The target is a CdiI immunity protein domain-containing protein from Arthrobacter.

Target sequence: MSVEWDAQQRDVVELVHSDGFQPWEVWVEYIAVAGNASEKAVADYIFGRGDLPQLERDLLDEGLKSLVEKEWDDQLPRFFQHVTRTNTGLEDR

Starting antibody Fv, with VH and VL each numbered sequentially: VH: QVQLVQSGAELKKPGSSVKVSCKASGYTSEYDIINWVKQAPGQGLEWIGRIDGEGVYIHYNQDFKDKATLTVDKSTNTAYMELSSLRSEDTAVYYCARIEFRILYDWGQGTLVTVSS VL: DIQMTQSPSTLSASVGDRVTITCKASENINRWLSWYQQKPGKAPKLLIYGASNLQTGVPSRFSGSGSGTDFTLTISSLQPDDFATYYCGQGRGTSTTFGQGTKVEVK

Here is the predicted structure of the unmutated complex.
Amino acid sequence: MSVEWDAQQRDVVELVHSDGFQPWEVWVEYIAVAGNASEKAVADYIFGRGDLPQLERDLLDEGLKSLVEKEWDDQLPRFFQHVTRTNTGLEDR
Amino acid sequence: QVQLVQSGAELKKPGSSVKVSCKASGYTSEYDIINWVKQAPGQGLEWIGRIDGEGVYIHYNQDFKDKATLTVDKSTNTAYMELSSLRSEDTAVYYCARIEFRILYDWGQGTLVTVSS
Amino acid sequence: DIQMTQSPSTLSASVGDRVTITCKASENINRWLSWYQQKPGKAPKLLIYGASNLQTGVPSRFSGSGSGTDFTLTISSLQPDDFATYYCGQGRGTSTTFGQGTKVEVK
């Protein structure tokens, strides 16, 4: 039922659920700062269903900071969620 | 695209409880997040809360945290909202909706819950 | 919570009229504002997301503008199908909140 997360993971889970970020968006920013975990591992961590080593968590925080700044600056594509879900990719508009 | 189909209308007595279902079909994701919204007769929209597809994270509107309980059954892609200790002011149409980029994009058809003595 | 103030509450209009509905947020929500249309007995329908982006299948007579705290929905030439209630909804905060609605009815 309820899951106990440390403060670092809790903040990420709350952010993802309130902002509605897609796992691939988070993963792209995380890879950009030299993250090494798979998209699936990152997705499970940010949805509170998995764990990551401390180094990867810290890199993810850096990637999330960049993602939030881009969101605030309106630099994220808003259409991709529906295109991705119906056609399995961002390239199909 | 995702389709959300809700359970049928309910007529309940004060003091009882009701459980409304919202089944997702189509192009679903294990990372989908379902929101619930109340609309009392002749009134506007009031957000109740949200829950992810495994029920790991649930966030409630403070006004509903003692009234509503959100759960999911991931094996059937069905979200549930239970309303407890029903009162006449709980009479409303209740919607489920899927959030995408902060937008309530896909809505269920609504479930009328009528509470009468 | 972020409060959304919508005006007017009710608007009487005729087919062909230009209709303008406004929505004000209690704090900066960037462009995270959506407009919904609701007809009696039906679920709300998304019209505009991100303040100004028209949802697929929505007629081009609908448009949205604004950012920050002040937002506008405009119907350039009201059609019979447009008599409905319109809601703004914000997606910036941890809780989703809606304006109280604007009923557009026959004059």
């Amino acid at each position: 039922m309820s899951v106990e997360w440390d403060a670092q993971q809790r903040d990420v889970v709350e952010l993802v659920h309130s902002d509605g970020f897609q796992p691939w968006e988070v993963w792209v920013e995380y890879i950009a700062v030299a993250g090494n975990a798979s998209e699936k591992a990152v997705a499970d961590y940010i949805f509170g269903r998995g764990d990551l080593p401390q180094l990867e968590r810290d890199l993810l925080d850096e990637g999330l900071k960049s993602l939030v700044e881009k969101e605030w600056d309106d630099q994220l594509p808003r259409f991709f969620q529906h295109v991705t879900r119906t056609n399995t990719g961002l390239e199909d508009r | 695209q995702v389709q959300l189909v809700q359970s049928g209308a309910e007529l309940k007595k004060p003091g009882s409880s009701v459980k409304v279902s919202c089944k997702a079909s189509g192009y679903t994701s294990e990372y989908d997040i379902i929101n619930w919204v109340k609309q009392a007769p002749g009134q506007g929209l009031e957000w109740i809360g949200r829950i992810d597809g495994e029920g790991v994270y649930i966030h409630y509107n403070q006004d509903f945290k003692d009234k509503a309980t959100l759960t999911v059954d991931k094996s059937t892609n069905t979200a549930y909202m239970e309303l407890s200790s029903l009162r006449s002011e709980d009479t409303a149409v209740y919607y489920c909706a899927r959030i995408e980029f902060r937008i309530l994009y896909d809505w269920g058809q609504g479930t009328l819950v009528t509470v009468s003595s | 919570d972020i409060q959304m103030t919508q005006s007017p509450s009710t608007l009487s209009a005729s087919v062909g009229d230009r209709v303008t509905i406004t929505c004000k947020a209690s704090e900066n929500i960037n462009r995270w504002l959506s407009w919904y249309q609701q007809k009696p007995g039906k679920a709300p329908k998304l019209l505009i997301y991100g303040a100004s982006n028209l949802q697929t299948g929505v007629p081009s007579r609908f448009s949205g503008s604004g950012s920050g705290t002040d937002f506008t929905l405009t119907i350039s030439s009201l059609q019979p199908d447009d008599f409905a209630t319109y809601y703004c909804g914000q997606g910036r905060g941890t809780s989703t909140t809606f304006g109280q609605g604007t009923k557009v009815e026959v004059k």

All structures and binding outcomes described here are computational predictions, and none was measured.

The first trial made the substitution VH Y105F, and predicted binding was essentially unchanged. In CDR-H3, Y105 had rested against target H82, whereas the phenylalanine held no consistent contact. Neither the hydroxyl nor that packing seemed to matter much, and the starting design remained the reference.

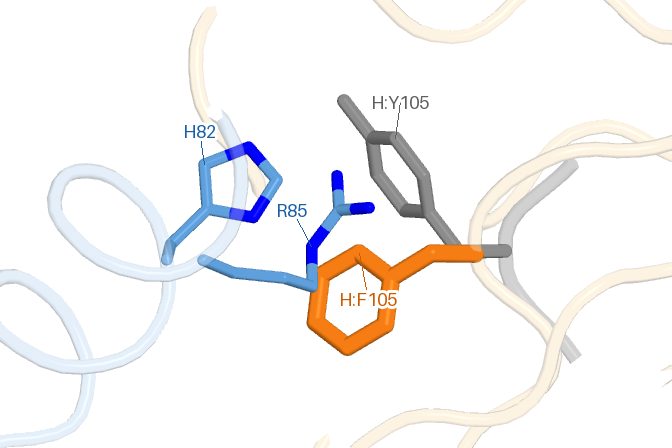
VH Y105F beside target H82 and R85, with the old side chain in gray, the new one in orange and target residues in blue. In every panel, a dashed line is a polar contact in that particular model; the discussion ignores those that don't recur across predictions.

Trial 2 combined VH V56D, E100V and F101Y, and the modelled interaction got weaker. In the reference, V56 in CDR-H2 lay against target W5 and G48. In CDR-H3, E100 hydrogen-bonded to target H82, and F101 packed against target E25 and R78. The variant could not be placed reliably. A charge beside the tryptophan or the loss of the hydrogen bond may have been costly, but the effects could not be separated, and none of the substitutions was kept.

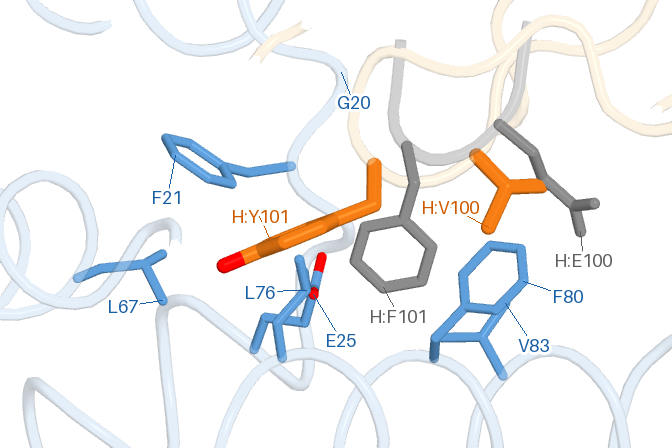
VH F101Y and E100V, with target F21, E25, L76 and F80 among the surrounding residues.

With VH F101R alone in trial 3, predicted binding improved. Where the phenylalanine had only packed, the arginine formed a salt bridge with target E25, lay along L76 and hydrogen-bonded to the backbone of P77, while its own backbone paired with that of target D19. A long side chain with a charged, hydrogen-bonding tip probably suited this mix of acidic and nonpolar groups. That apparently outweighed its proximity to target R78 and the loss of the contacts from VH E100 to target H82 and from VL Y49 to target F79. This design became the reference.

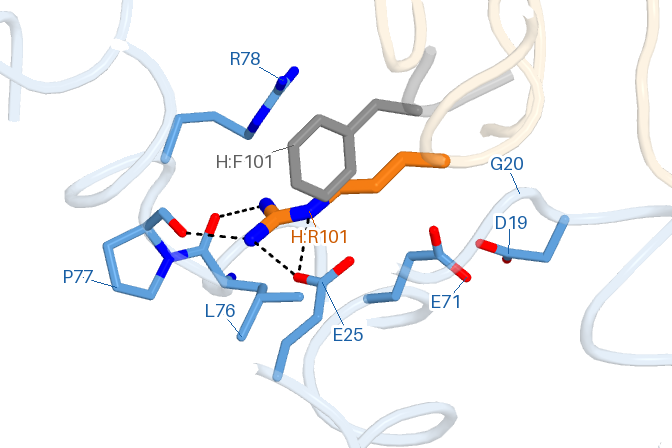
VH F101R among target D19, E25, L76, P77 and R78.

In trial 4, VH E30F was predicted to diminish binding sharply. This CDR-H1 glutamate had formed salt bridges with target K40 and R49, and its backbone had hydrogen-bonded to R49. The variant had no dependable binding mode, so a bulky, uncharged ring was probably a poor match for this basic patch. E30 stayed.

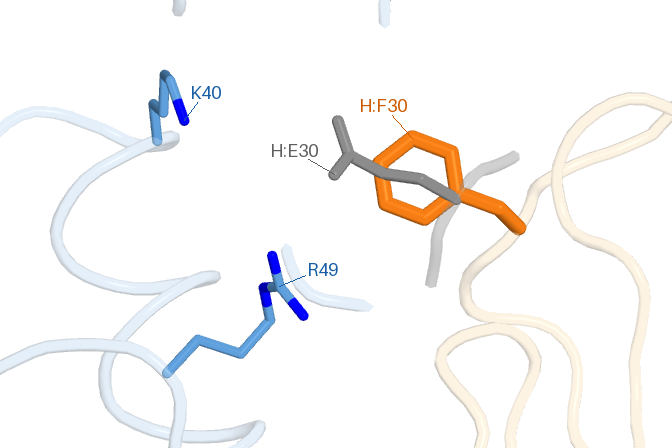
VH E30F next to target K40 and R49.

Trial 5 tested VH R101Y, which greatly reduced predicted binding. No convincing arrangement of the complex emerged. Tyrosine could not reproduce the salt bridge to target E25, and it may have lacked the flexibility to reach the backbone of target P77. The result supported a role for arginine's charge and shape beyond simple bulk, and R101 was retained.

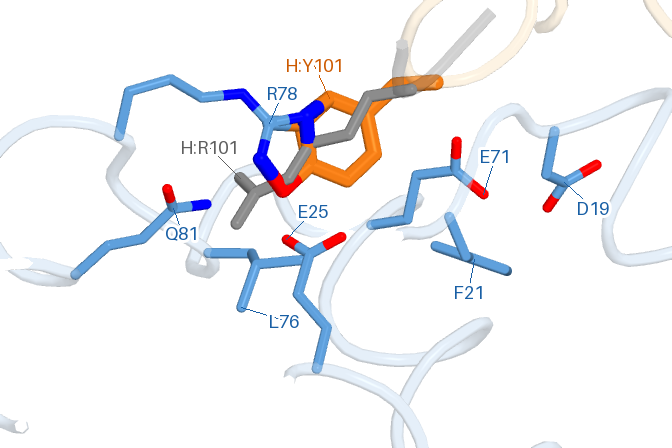
VH R101Y with target D19, E25, L76 and R78 nearby.

VH I99K, E100Y and R101Y, all in CDR-H3, came together in trial 6 and gave a weaker modelled interaction. I99 had only grazed target residues H17 to G20, whereas K99 hydrogen-bonded to the backbone of S18 and packed against D19. Position 100 moved from target Q22 to V83, and Y101 settled against target F21, E25, L67, L76 and F79. The antibody shifted, however, and VH E30 and Y31 lost their hydrogen bonds to target R49 and D44, respectively. The new packing apparently did not repay these losses and that of the arginine's salt bridge. The reference stood.

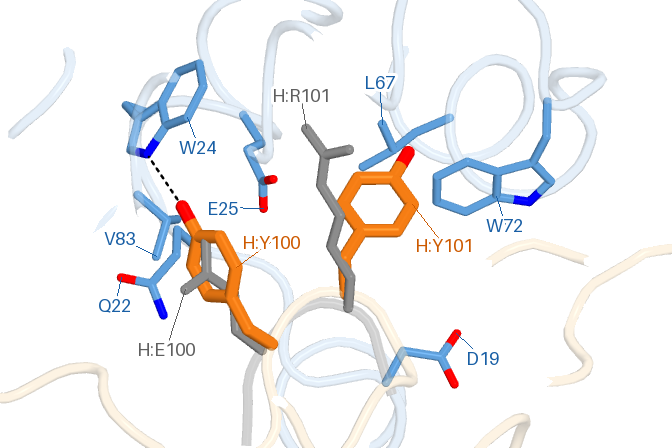
VH R101Y and E100Y near target D19, Q22, E25, L67 and V83.

Trial 7 paired VH V56F with VL N53I, and predicted binding fell. V56 had packed against target W5, but the larger phenylalanine only brushed W5 and the stretch from F47 to R49. In CDR-L2, N53 had scarcely reached target D74, and isoleucine made no lasting contact. The binding mode shifted, and VH Y31 lost its hydrogen bond to target D44, although VH D32 gained one to target Q22. The ring may have fitted poorly at position 56, but it was not tested alone. Both substitutions were dropped.

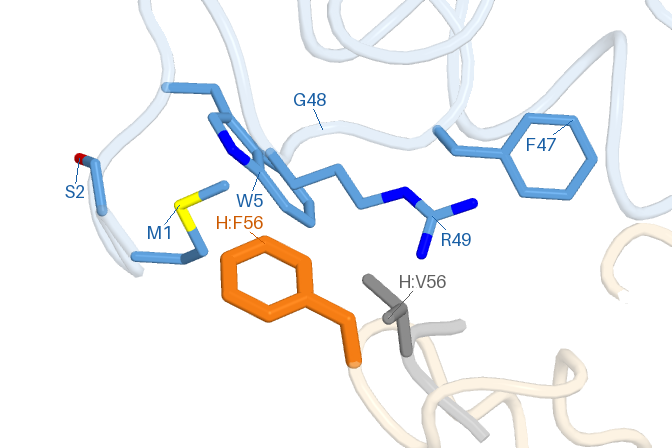
VH V56F beside target W5, F47, G48 and R49.

Trial 8 introduced VH Y31K with VL W32I and G93T, and the modelled interaction became much weaker. VH Y31 had packed against target P23, A43, F47 and R49 and hydrogen-bonded to K40 and D44. VL W32 had lain against target W72, while VL G93 only skimmed target S18. The variant could not be positioned with confidence. Removing both aromatic surfaces, and putting a lysine near target K40 and R49, were plausible causes, though neither was isolated. Nothing was carried forward.

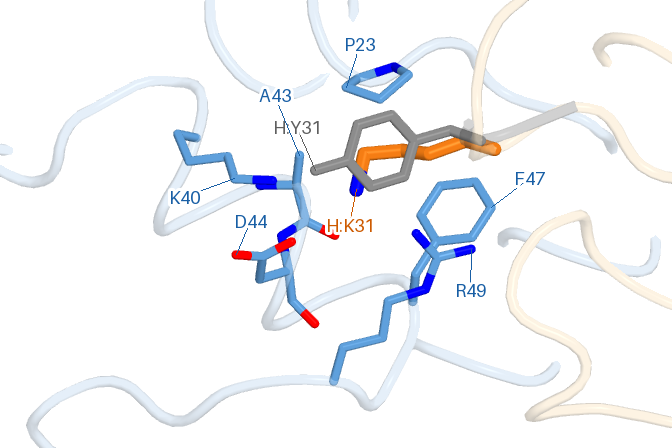
VH Y31K, laid onto the earlier design's pose, among target P23, K40, A43, D44, F47 and R49.

The substitutions in trial 9, VL R31K and T94K, were predicted to boost binding. In CDR-L1, K31 formed a salt bridge with target D74, against which the arginine had merely packed in the reference. In CDR-L3, T94 had hardly reached target S18, whereas the longer lysine made a salt bridge with target E14. VH Y27 also picked up a contact with target T86, and VH R101 a backbone hydrogen bond with target G20. Matching positive charges to separate acidic sites probably helped, although the share of each lysine was unclear. Both entered the new reference.

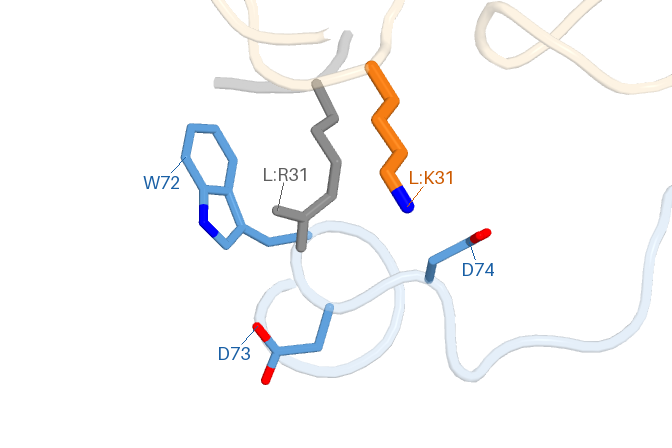
VL R31K beside target W72, D73 and D74.

For VH E30D and I33Y with VL N30K in trial 10, predicted binding dropped steeply. VH E30 had paired with target K40 and R49, VH I33 had packed against target H17 and F47, and VL N30 had lain on target W72 and hydrogen-bonded to its backbone. No reliable complex was obtained. Aspartate kept the charge but shortened the reach, tyrosine may have crowded the space that isoleucine filled, and lysine lacked asparagine's compact amide. Any of these could have contributed, and the set was discarded.

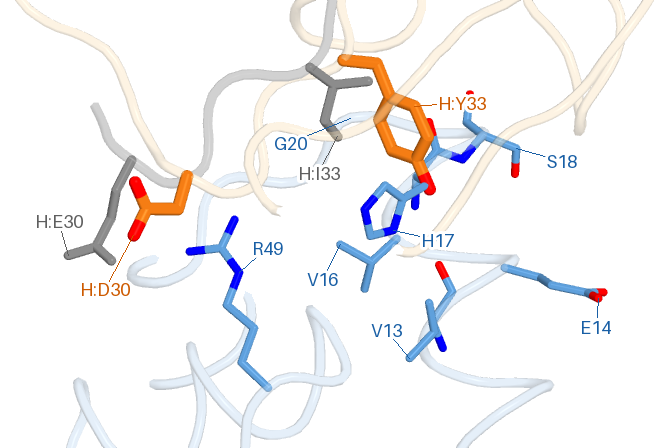
VH I33Y and E30D, laid onto the earlier design's pose, near target V16, H17, S18 and R49.

Trial 11 brought together VH R50L, VL Y49H and VL L54G, and reduced predicted binding. VH position 50 in CDR-H2 touched target H17 only lightly with either side chain. The framework residue VL Y49 had packed against target R78 and F80, contacts that histidine did not keep, and VL position 54 had no regular target contact before or after. As the antibody shifted, VH R101 lost its hold on target L76 and P77, though it gained a salt bridge with E71. The cost may therefore have been indirect, through the positioning of CDR-H3. The reference was kept.

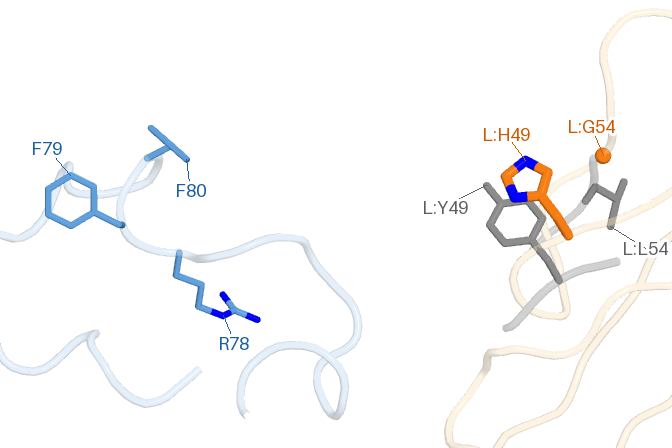
VL Y49H and L54G with target R78, F79 and F80.

The modelled interaction was far weaker in trial 12, which combined VH I33L with VL K31D and L54F. The variant found no trustworthy placement. VL K31D put a negative charge where lysine had paired with target D74, making repulsion a reasonable suspect. Leucine's different branching could also have disturbed the fit of VH position 33 against target H17 and F47. VL L54 had made no persistent target contact, so its part was unexplained. None of these substitutions was adopted.

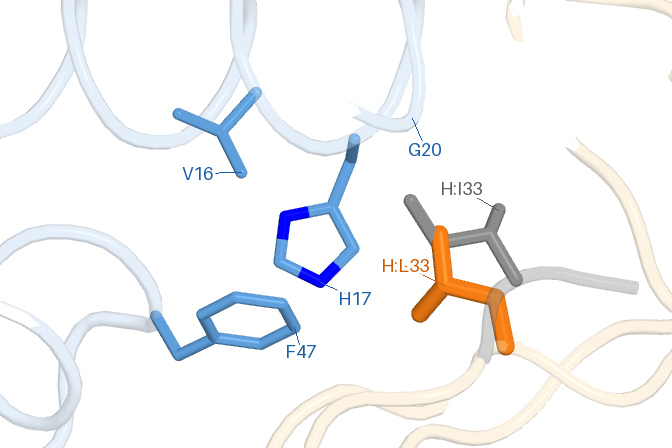
VH I33L next to target V16, H17, G20 and F47.

VH D52H and G53R, with VL L54F, made up trial 13 and were predicted to diminish binding severely. In CDR-H2, D52 had hydrogen-bonded to target H17 and packed against H17 and F47, while G53 lay at the edge of contact with target R49. VL L54 had not engaged the target. The variant's placement was too uncertain to interpret, but replacing the small acid and adding an arginine beside target R49 could have spoiled both fit and charge balance. The reference did not change.

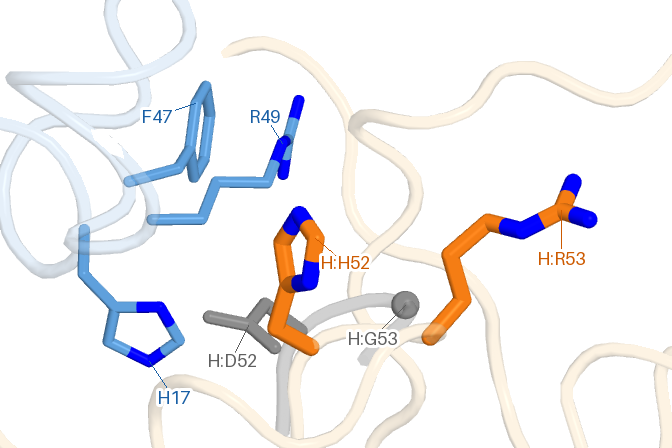
VH D52H and G53R facing target H17, F47 and R49.

Trial 14 made VH E54F, VH V56T and VL R92Y, and the modelled interaction got stronger. In CDR-H2, F54 gave up the glutamate's salt bridge with target R49 but packed against both R49 and F47. T56 stayed against target W5 and exchanged a contact with G48 for one with R49. In CDR-L3, Y92 did not keep the arginine's packing on target W72. VH S29 and D32 gained hydrogen bonds to target Q22, while VH E30 lost its salt bridge to target K40 and its backbone hydrogen bond to R49, so those bonds were not indispensable. Aromatic packing at position 54 was a plausible source of the gain, but it was not isolated. All three substitutions passed into the new reference.

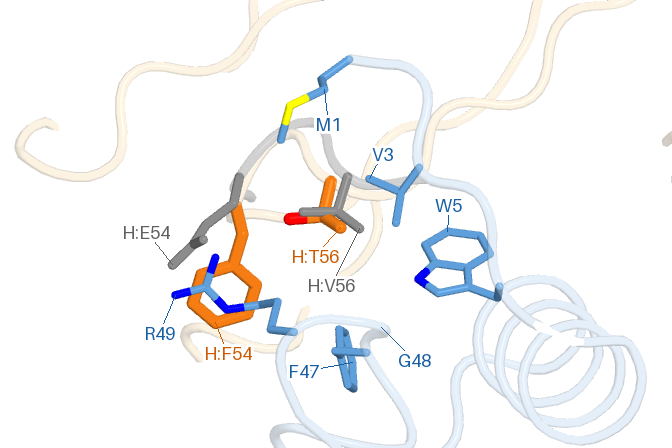
VH V56T and E54F beside target W5, F47, G48 and R49.

In trial 15, the reversal VH F54E was combined with VH E100V, and predicted binding was reduced. E54 recovered its salt bridge with target R49 but lost the packing against F47. V100 lay against target F79, as the glutamate had. VH D52 and R101 gained salt bridges with target R49 and D19, respectively, while VH R102 lost its own with target E71. New ion pairs were thus no guarantee of a better prediction. The result was consistent with a preference for phenylalanine at position 54, although E100V could also have been responsible. Neither substitution was kept.

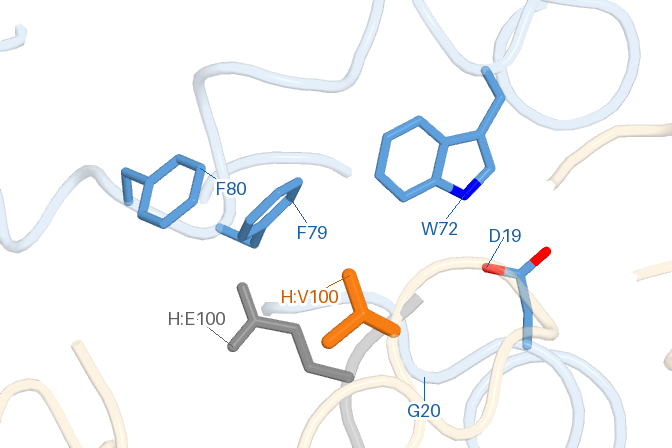
VH E100V near target D19, G20, F79 and F80.

Trial 16, VH Y27N, left predicted binding about the same. This CDR-H1 tyrosine had no stable target contact in the reference, and asparagine only grazed target T84. The position appeared peripheral, and Y27 remained.

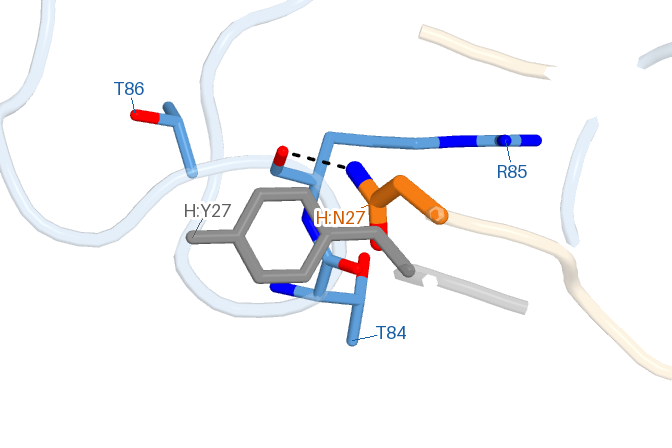
VH Y27N alongside target T84, R85 and T86.

With VL Y49R in trial 17, the modelled interaction was neither clearly stronger nor weaker. The tyrosine had packed against target R78, and the arginine made no sustained contact. This packing therefore seemed dispensable, which suggested that its loss alone did not explain trial 11. The reference kept Y49.

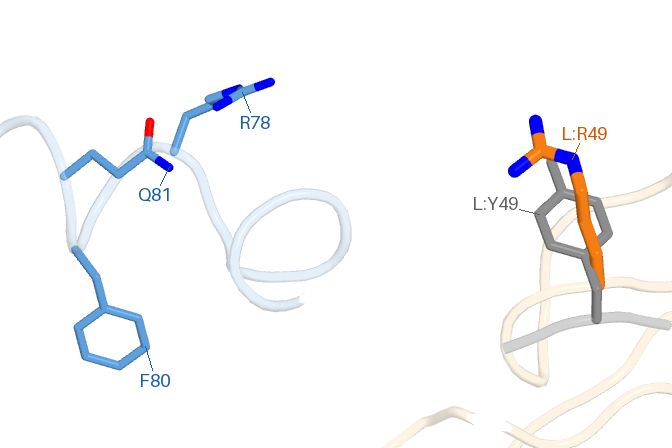
VL Y49R near target R78, F80 and Q81.

Trial 18 restored the starting residue through VL K31R, with no appreciable change in predicted binding. In the reference, K31 no longer held a regular contact with the target, and the arginine added a hydrogen bond to the backbone of target W72. Either basic residue seemed acceptable. This hinted that VL T94K had mattered more in trial 9, though the background had since changed. K31 was retained.

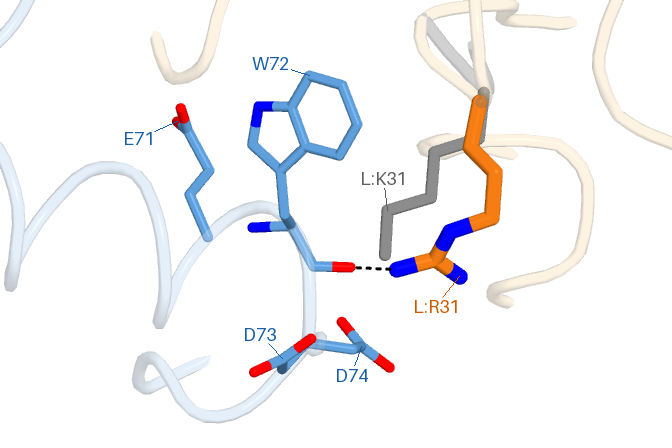
VL K31R beside target E71, W72, D73 and D74.

The best design overall was the reference from trial 14, carrying VH E54F, V56T and F101R and VL R31K, R92Y and T94K. Its interface was modelled with confidence, and its predicted binding was greatly improved over the start.

Final sequence: VH: QVQLVQSGAELKKPGSSVKVSCKASGYTSEYDIINWVKQAPGQGLEWIGRIDGFGTYIHYNQDFKDKATLTVDKSTNTAYMELSSLRSEDTAVYYCARIERRILYDWGQGTLVTVSS VL: DIQMTQSPSTLSASVGDRVTITCKASENINKWLSWYQQKPGKAPKLLIYGASNLQTGVPSRFSGSGSGTDFTLTISSLQPDDFATYYCGQGYGKSTTFGQGTKVEVK

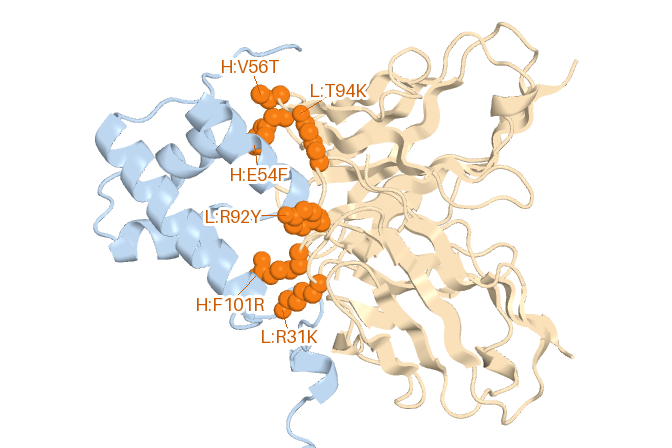
The whole final complex, with the target in pale blue, the binder in pale orange and the side chains that differ from the start as orange spheres.

The predictions favored a binder that met the target's acidic residues with long, positively charged side chains. The clearest case was arginine at VH 101, which paired with target E25, packed against E71 and L76, and bonded to the backbones of D19 and P77. Alongside it, VH R102 paired with target D19 and E71, and VL K94 with target E14.

Around target H17 and F47, the favored designs offered close packing from VH Y31 and I33, a hydrogen bond from VH D52 and, in the best design, an aromatic ring at VH 54. Small valine or threonine at VH 56 lay against target W5, as did VH Y57, while VL N30 and W32 covered target W72. Support for these choices came from persistent contacts and combined substitutions, so their individual importance was less certain. VH 27, VH 105 and VL 49 tolerated the single replacements tried, and VL 31 accepted either lysine or arginine.

The predictions argued most directly against an aromatic residue at VH 101 and phenylalanine at VH 30. More tentatively, they disfavored an acid at VL 31 facing target D74, a positive charge at VH 31 or 53 near target R49, bulk or negative charge at VH 56, and any reshaping of VH I33 or D52.